# Antibody substitutions at a helical site on mouse Protein broad-minded

A binder for this site on the Rab-GAP TBC domain of mouse Protein broad-minded has to cover exposed leucine and methionine side chains while accommodating the histidine, glutamate and lysine beside them. Burying nonpolar surface is generally favorable, whereas taking water away from polar groups carries a cost unless they find new partners. The binder here is an antibody Fv. All structures and effects come from computational prediction, and none has been checked by experiment.

Target sequence: GIHPIYFCSAHYIEMLLKAEVPLVFSAFHMSGFAPSQICLQWITQCFWNYLDWIEICHYIATCVVLGPDYQVYVCIAVLKHLQRDILQHTQTQDLQVFLKEEALHGFRVSNYFEYMENLEQNYR

Starting design: VH: EVQLVQSGAEVKKPGASVKVSCKASGYTFIEDVIHWVRQAPGQGLEWIGGIFPYNSQAKYRRKFQGRVTMTADTSTSTVYMELSSLRSEDTAVYYCTRERWGDEYVYVAYWGQGTLVTVSS VL: DVQVTQSPSSLSASVGDRVTITCRSSQSLIDHFGLNLLSWYLHKPGKAPQLLIYGASNLESGVPDRFSGSGSGTDFTLTISSLQPEDFATYYCLQELEMPYTFGQGTKVEIK

The predicted pose of the binder on its target:
Amino acid sequence: GIHPIYFCSAHYIEMLLKAEVPLVFSAFHMSGFAPSQICLQWITQCFWNYLDWIEICHYIATCVVLGPDYQVYVCIAVLKHLQRDILQHTQTQDLQVFLKEEALHGFRVSNYFEYMENLEQNYR
Amino acid sequence: EVQLVQSGAEVKKPGASVKVSCKASGYTFIEDVIHWVRQAPGQGLEWIGGIFPYNSQAKYRRKFQGRVTMTADTSTSTVYMELSSLRSEDTAVYYCTRERWGDEYVYVAYWGQGTLVTVSS
Amino acid sequence: DVQVTQSPSSLSASVGDRVTITCRSSQSLIDHFGLNLLSWYLHKPGKAPQLLIYGASNLESGVPDRFSGSGSGTDFTLTISSLQPEDFATYYCLQELEMPYTFGQGTKVEIK
């Protein structure tokens, strides 16, 4: 099975987000909503209610085959994918609702494999 | 190297407005929050608010809500703080400051030189 | 909102003295990573504030090692092990856990 992310992985998520998607990092900072809170929720729930079943299987298979650090890389890819939407939600409550209650429309794990491989190479 | 250069000293009458500028260089302007802090004579440091220049999202201390407006001009890499309905107690040195990233912390580190605003009759 | 209170409000000391300043927060300043989000600044008239310590205990680059910070949660201390002539100034703690950011009231360190 998939191992849970430890506390140090929350630090890694936020450090990687600042490096890779700094506008999203700053939007979360202004809203007072920590990116690791939503990312850890996604990871622990295996994106249940956020991705369709086929994409959940792709996520699980990716982490099993390529390693558990891909849990983090998928989260960064999701936030990169959602960047435009995140930056339009300038009120804290609106951002929280968007991320917790709305599906991750259009996100496909396969569309981000090359990006995630680059993350692994650059940050491993 | 990161630099924050502020506009010059201002003298204003009560009831007027003042707009202080802070021109940033040495980093990607739109990516990081800029804060404003003031010190009145004989008083401590006081946080006024902060702005995210990309989308002009701002937070203000409640005391200033309704009198302060922070804006950003991305074409000139400049933030502005406008304080209206000035009172004598608004006489202070106003600083812009930028957060710095290091060792898992984001903390206030880069400071402008300060702008003296004097409100007198 | 988070409030922070410094003690003492002022003190008189001689060159070579050990100086201790405390900062107490109305709530824990530990973030979700377990990090203490409190900084210490030195401020002299006519100059911008100077960062001394970040994250409760991390010495800023270029700051002399006679400065140290300690504490966790709600109680924090800045220590100057041997006071120098350039250290006569006003010192502030700043909580950075959440906006609005809040400074302590300041501690003025004067020549005895």

The prefixes H: and L: mark the antibody's heavy and light chains, and unprefixed residues belong to the target. Numbering runs sequentially along each chain and follows no antibody scheme.

In the starting model, CDR-H1 and CDR-H2 cover the helical stretch from Pro22 to Met30, with CDR-H2 also reaching Leu87 and Thr90. CDR-H3 meets His11, Lys18, Phe25 and His29, while CDR-L1 sits around Ala10, His11 and Glu14. Each round modifies the working design, meaning the best so far, and is judged against it.

## Round 1: H:Glu31Trp and L:Phe33Tyr

Swap in H:Glu31Trp and L:Phe33Tyr, and the antibody ends up a weaker predicted binder. Both positions keep their packing and backbone hydrogen bonds, with the CDR-H1 tryptophan adding Leu23 and the CDR-L1 tyrosine adding Ser36. Nearby, however, H:Asp32 loses its salt bridge with Lys18 and L:His32 its hydrogen bond to Glu14. The larger side chains may disturb their neighbors, though neither can be blamed separately. The pair is dropped.

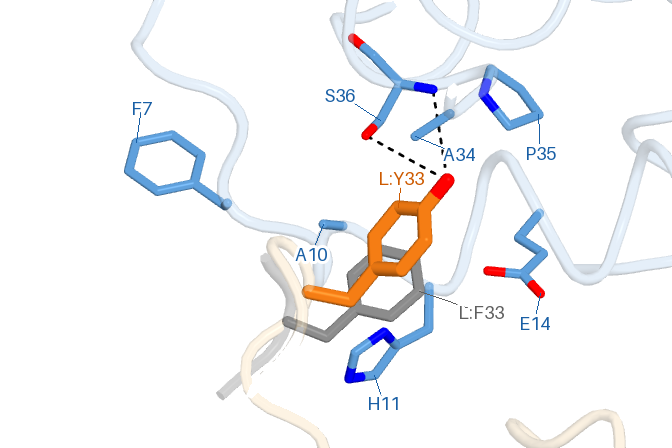
L:Phe33Tyr near Ala10, His11, Glu14 and Ser36, with the old side chain gray, the new one orange and target residues blue. In every panel, a dashed line is a polar contact in that particular model; the text counts only contacts that most of the models share.

## Round 2: H:Tyr54Leu

Against the target, the H:Tyr54Leu variant is predicted to perform far worse than the working design and is discarded. The CDR-H2 tyrosine rests on Leu23 and Leu87, and with leucine in its place the complex cannot be modelled reliably. Hydrophobicity alone seems insufficient, perhaps because a shorter, branched side chain cannot span these leucines as a flat ring does.

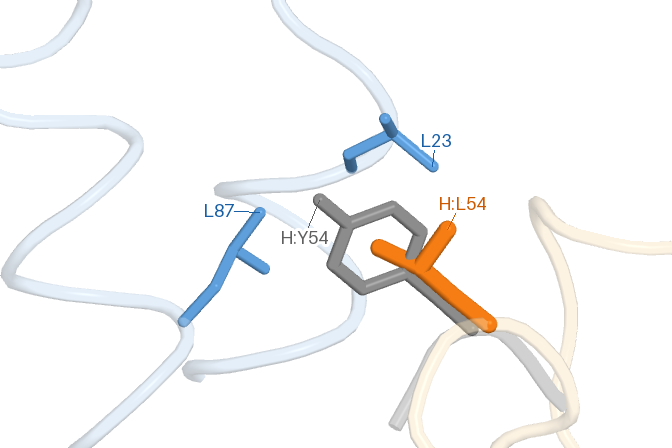
H:Tyr54Leu beside Leu23 and Leu87.

## Round 3: H:Tyr54Phe

In this binder, H:Tyr54Phe does not appreciably alter predicted binding. Phenylalanine preserves the packing against Leu23 and Leu87, and H:Phe52 now also reaches Leu87. Together with the leucine result, this suggests that the ring matters and the hydroxyl is dispensable. The working design keeps tyrosine.

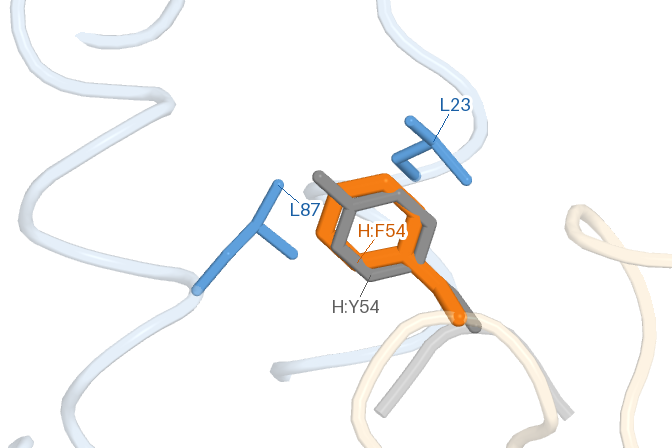
H:Tyr54Phe beside Leu23 and Leu87.

## Round 4: H:Glu99Gln

It would seem that H:Glu99Gln leaves computed affinity about where it was. Either CDR-H3 side chain lies against His29 and hydrogen-bonds to it, so this histidine appears to accept a neutral partner as readily as a charged one. Packing shifts around H:Asn55, H:Lys59 and L:Met99 have no evident net effect, and glutamate stays.

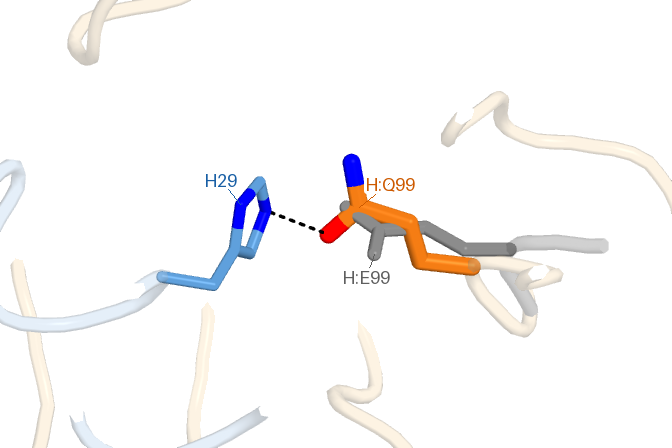
H:Glu99Gln next to His29.

## Round 5: L:Leu35Val

Under L:Leu35Val, predicted affinity holds steady. The CDR-L1 leucine touches His11, whereas the shorter valine makes no consistent contact with the target, and L:His32 loses its hydrogen bond to Ser36. Neither interaction seems to contribute much. The substitution is not adopted.

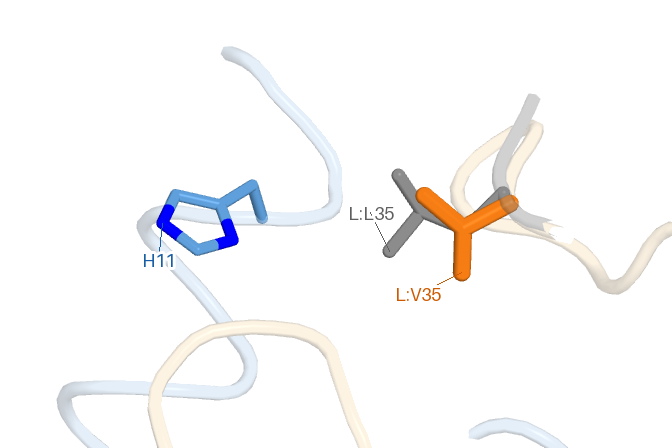
L:Leu35Val shown with His11.

## Round 6: H:Phe52Asn and L:Leu35Ile

Swap in H:Phe52Asn and L:Leu35Ile, and the expected result is a far weaker binder, which is set aside. H:Phe52 in CDR-H2 normally covers Leu23, Ser26, Ala27 and Met30, a largely nonpolar patch ill suited to a small amide. The variant yields no dependable structure from which to read contacts. Because L:Leu35 tolerates valine, loss of the phenyl ring is the likelier cause, although it is not tested alone.

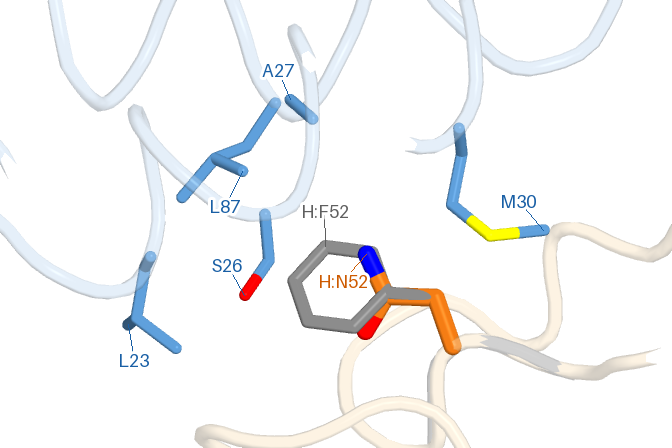
H:Phe52Asn among Leu23, Ser26, Ala27, Met30 and Leu87.

## Round 7: H:Trp101Asp

Against the target, the H:Trp101Asp variant is predicted to perform on par with the working design. The CDR-H3 tryptophan lies against Lys18 and Phe25. Aspartate gives up Phe25 but stays against Lys18 and forms a salt bridge with it, so charge pairing plausibly offsets the lost aromatic surface. Tryptophan is retained.

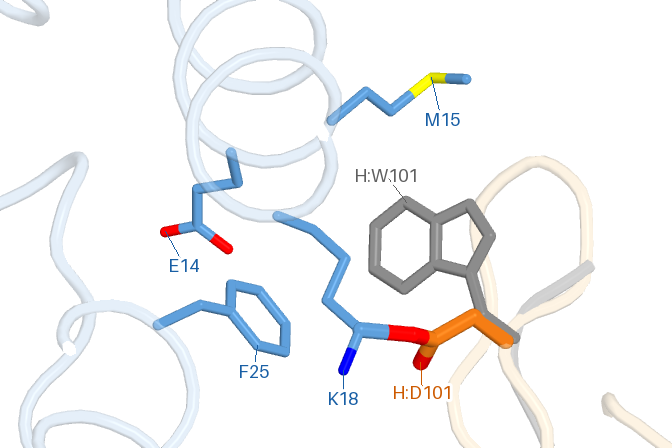
H:Trp101Asp with Glu14, Met15, Lys18 and Phe25.

## Round 8: H:Tyr54Leu and H:Glu99Gln

In this binder, combining H:Tyr54Leu with H:Glu99Gln sharply reduces predicted binding, and neither is kept. The antibody's placement becomes too uncertain to follow the contacts with Leu23, Leu87 and His29. Since glutamine alone is neutral and leucine alone is very damaging, the missing ring probably accounts for the loss.

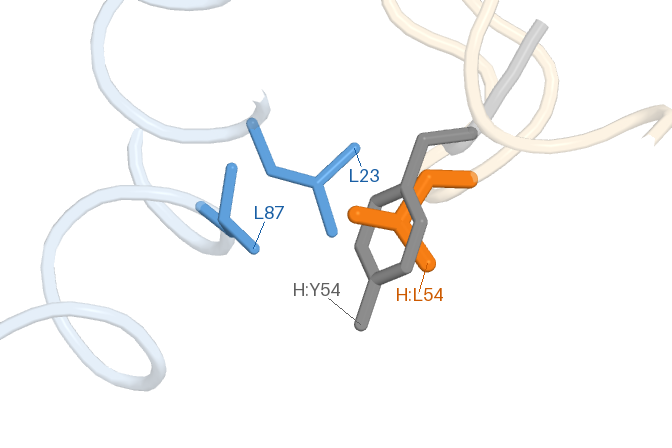
H:Tyr54Leu shown with Leu23 and Leu87.

## Round 9: H:Phe52Asn and H:Asn55Val

It would seem that H:Phe52Asn with H:Asn55Val leaves modelled affinity lower, so the working design stands. The pair removes both the ring over Leu23 and Met30 and the CDR-H2 amide that hydrogen-bonds to the Leu87 backbone. The decline is milder than in round 6, but without a trustworthy bound structure the contacts cannot explain why.

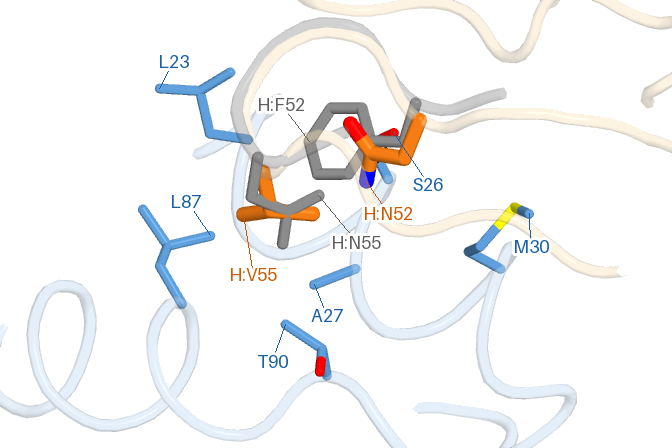
H:Phe52Asn and H:Asn55Val with Leu23, Ser26, Ala27, Met30, Leu87 and Thr90.

## Round 10: H:Val33Ile and L:Phe33Leu

Under H:Val33Ile and L:Phe33Leu, predicted affinity goes up by a large margin, and both enter the working design. The CDR-H1 isoleucine contacts His29 and Met30, as valine does. The CDR-L1 leucine preserves the packing against Ala10, His11 and Glu14 and the backbone hydrogen bond to His11. Elsewhere, H:Phe52 gains Leu87 and H:Val106 gains His29, while L:Met99 leaves His29 and L:His32 loses its bond to Ser36.

With the substituted residues' partners unchanged, better shape matching is a reasonable inference: isoleucine offers an extra carbon near Met30, and leucine may fit the helix more easily than a rigid ring. Their individual contributions remain unresolved.

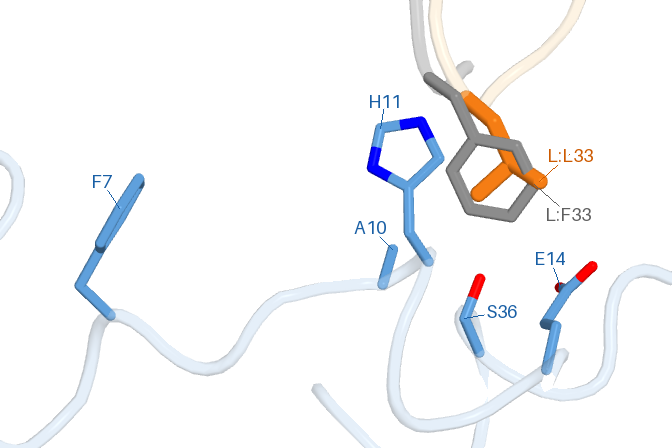
L:Phe33Leu with Phe7, Ala10, His11, Glu14 and Ser36.

## Round 11: H:Glu104Asp

Swap in H:Glu104Asp, and the antibody is expected to bind much like the working design. The CDR-H3 glutamate now lies against His11 and Met15, whereas the shorter aspartate only grazes His11. H:Trp101 also loses Met15, and H:Gln57 gains a hydrogen bond to Ser31. The lost packing appears to be minor or compensated, and glutamate stays.

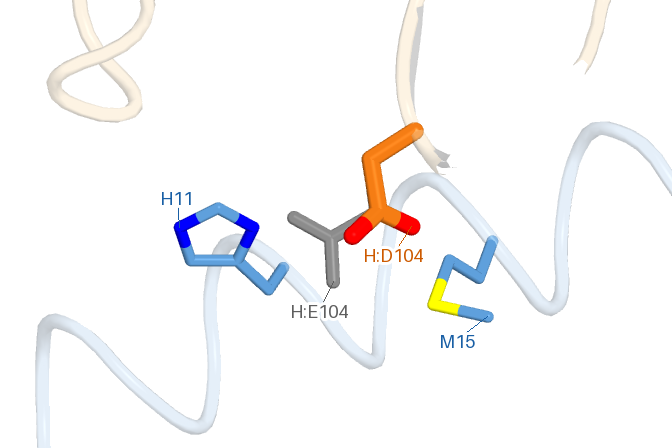
H:Glu104Asp near His11 and Met15.

## Round 12: H:Gly50Asp

Against the target, the H:Gly50Asp variant is computed to perform worse than the working design and is rejected. The CDR-H2 glycine hardly reaches Met30, while aspartate presses against it. That added contact probably costs more than it returns, since a carboxylate beside methionine sheds water without finding a countercharge. Among other shifts, H:Gln57 gains a hydrogen bond to Thr90, H:Asn55 loses its bond to Leu87, and CDR-H3 loses its packing against Met15.

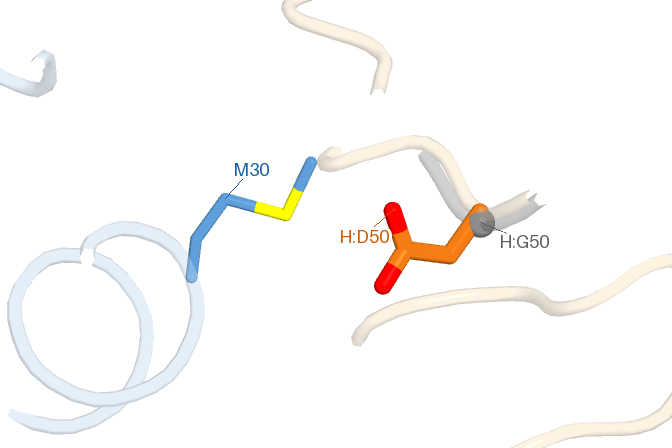
H:Gly50Asp next to Met30.

## Round 13: L:Leu35Val

In the updated binder, L:Leu35Val again does not noticeably alter predicted binding. Leucine only brushes His11 here, and valine has no persistent contact. The backbone bond from L:Leu33 to His11 and some CDR-H3 packing disappear, while H:Gln57 bonds to Ser31. The position looks peripheral in both backgrounds, and leucine remains.

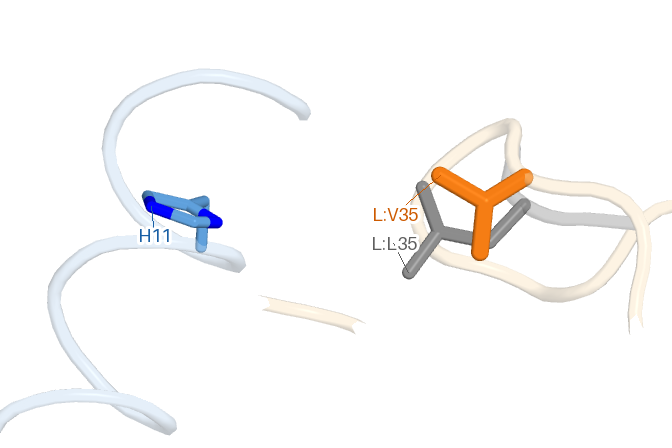
L:Leu35Val near His11.

## Round 14: H:Asp32Tyr

It would seem that H:Asp32Tyr leaves predicted affinity higher, and it joins the working design. This CDR-H1 position trades its salt bridge with Lys18 for only a glancing contact with Ser26, so its own contacts do not explain the gain. The effect may be indirect: H:Glu31 gains Leu23, H:Trp101 gains Pro22 and H:Gln57 adds a hydrogen bond to Thr90, while the H:Asn55 bond to Leu87 and the packing against Met15 are lost. Most of these shifts also accompany the unfavorable H:Gly50Asp, however, so that reading is tentative.

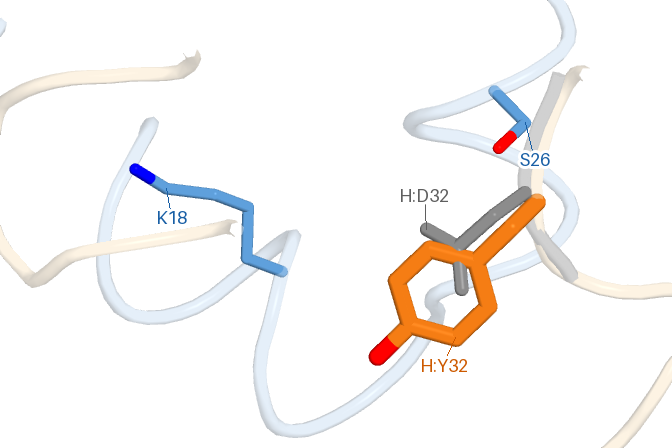
H:Asp32Tyr with Lys18 and Ser26.

## Round 15: H:Glu104Gln

Under H:Glu104Gln, computed affinity holds steady. Glutamate at this stage only skirts His11 and Lys18, and glutamine settles against His11 without apparent benefit. As shortening the side chain is also neutral, neither its length nor its charge seems critical. The substitution is not carried forward.

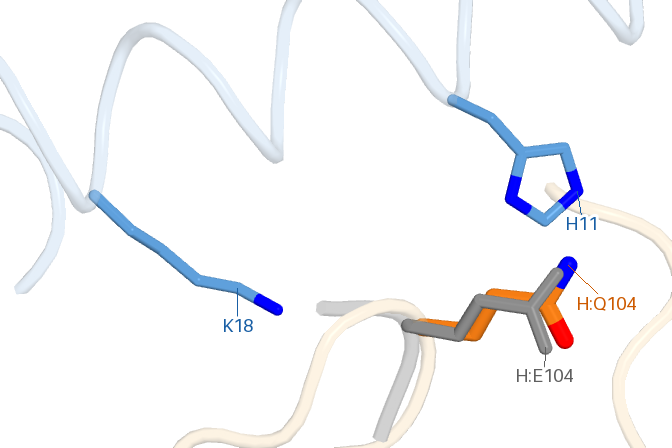
H:Glu104Gln near His11 and Lys18.

## The design with H:Asp32Tyr, H:Val33Ile and L:Phe33Leu

The best design overall carries H:Asp32Tyr, H:Val33Ile and L:Phe33Leu. It ranks far above the start, and its interface is predicted with confidence.

Final design: VH: EVQLVQSGAEVKKPGASVKVSCKASGYTFIEYIIHWVRQAPGQGLEWIGGIFPYNSQAKYRRKFQGRVTMTADTSTSTVYMELSSLRSEDTAVYYCTRERWGDEYVYVAYWGQGTLVTVSS VL: DVQVTQSPSSLSASVGDRVTITCRSSQSLIDHLGLNLLSWYLHKPGKAPQLLIYGASNLESGVPDRFSGSGSGTDFTLTISSLQPEDFATYYCLQELEMPYTFGQGTKVEIK

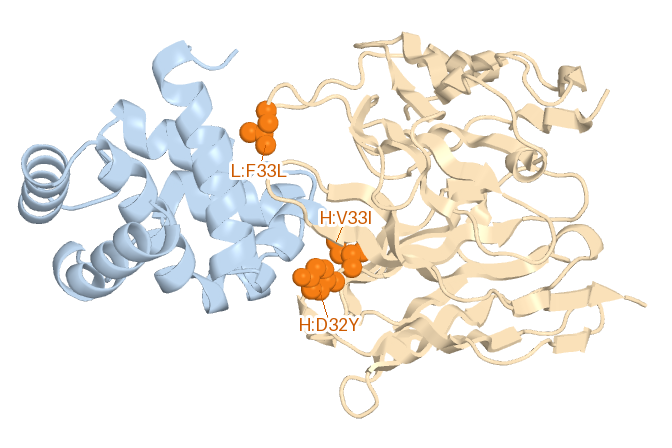
The whole final complex, with the target pale blue, the binder pale orange and the side chains that differ from the start as orange spheres.

## What the predictions favor

The predictions favor aromatic CDR-H2 side chains over the nonpolar surface of Leu23, Ala27, Met30 and Leu87. H:Tyr54 can be phenylalanine but fares badly as leucine, and H:Phe52 appears similarly important, although that evidence comes only from paired substitutions. Aliphatic residues are favored, as a pair, at H:Ile33 against His29 and Met30 and at L:Leu33 against Ala10, His11 and Glu14. H:Tyr32 is preferred to a salt-bridging aspartate.

Hydrogen bonds surround this packing in the final model. H:Glu31 bonds to Ser26, H:Gln57 to Thr90, H:Lys59 to the Met30 backbone and L:His32 to Glu14, while the backbones of H:Gly102 and H:Asp103 engage Lys18. His29 pairs with L:Tyr101 and H:Glu99, where glutamine serves about equally well. H:Trp101, H:Glu104 and L:Leu35 tolerate the replacements tried without gaining from them.

The predictions argue against removing the CDR-H2 rings, putting a carboxylate beside Met30 in place of H:Gly50, and enlarging H:Glu31 and the original L:Phe33 together to tryptophan and tyrosine.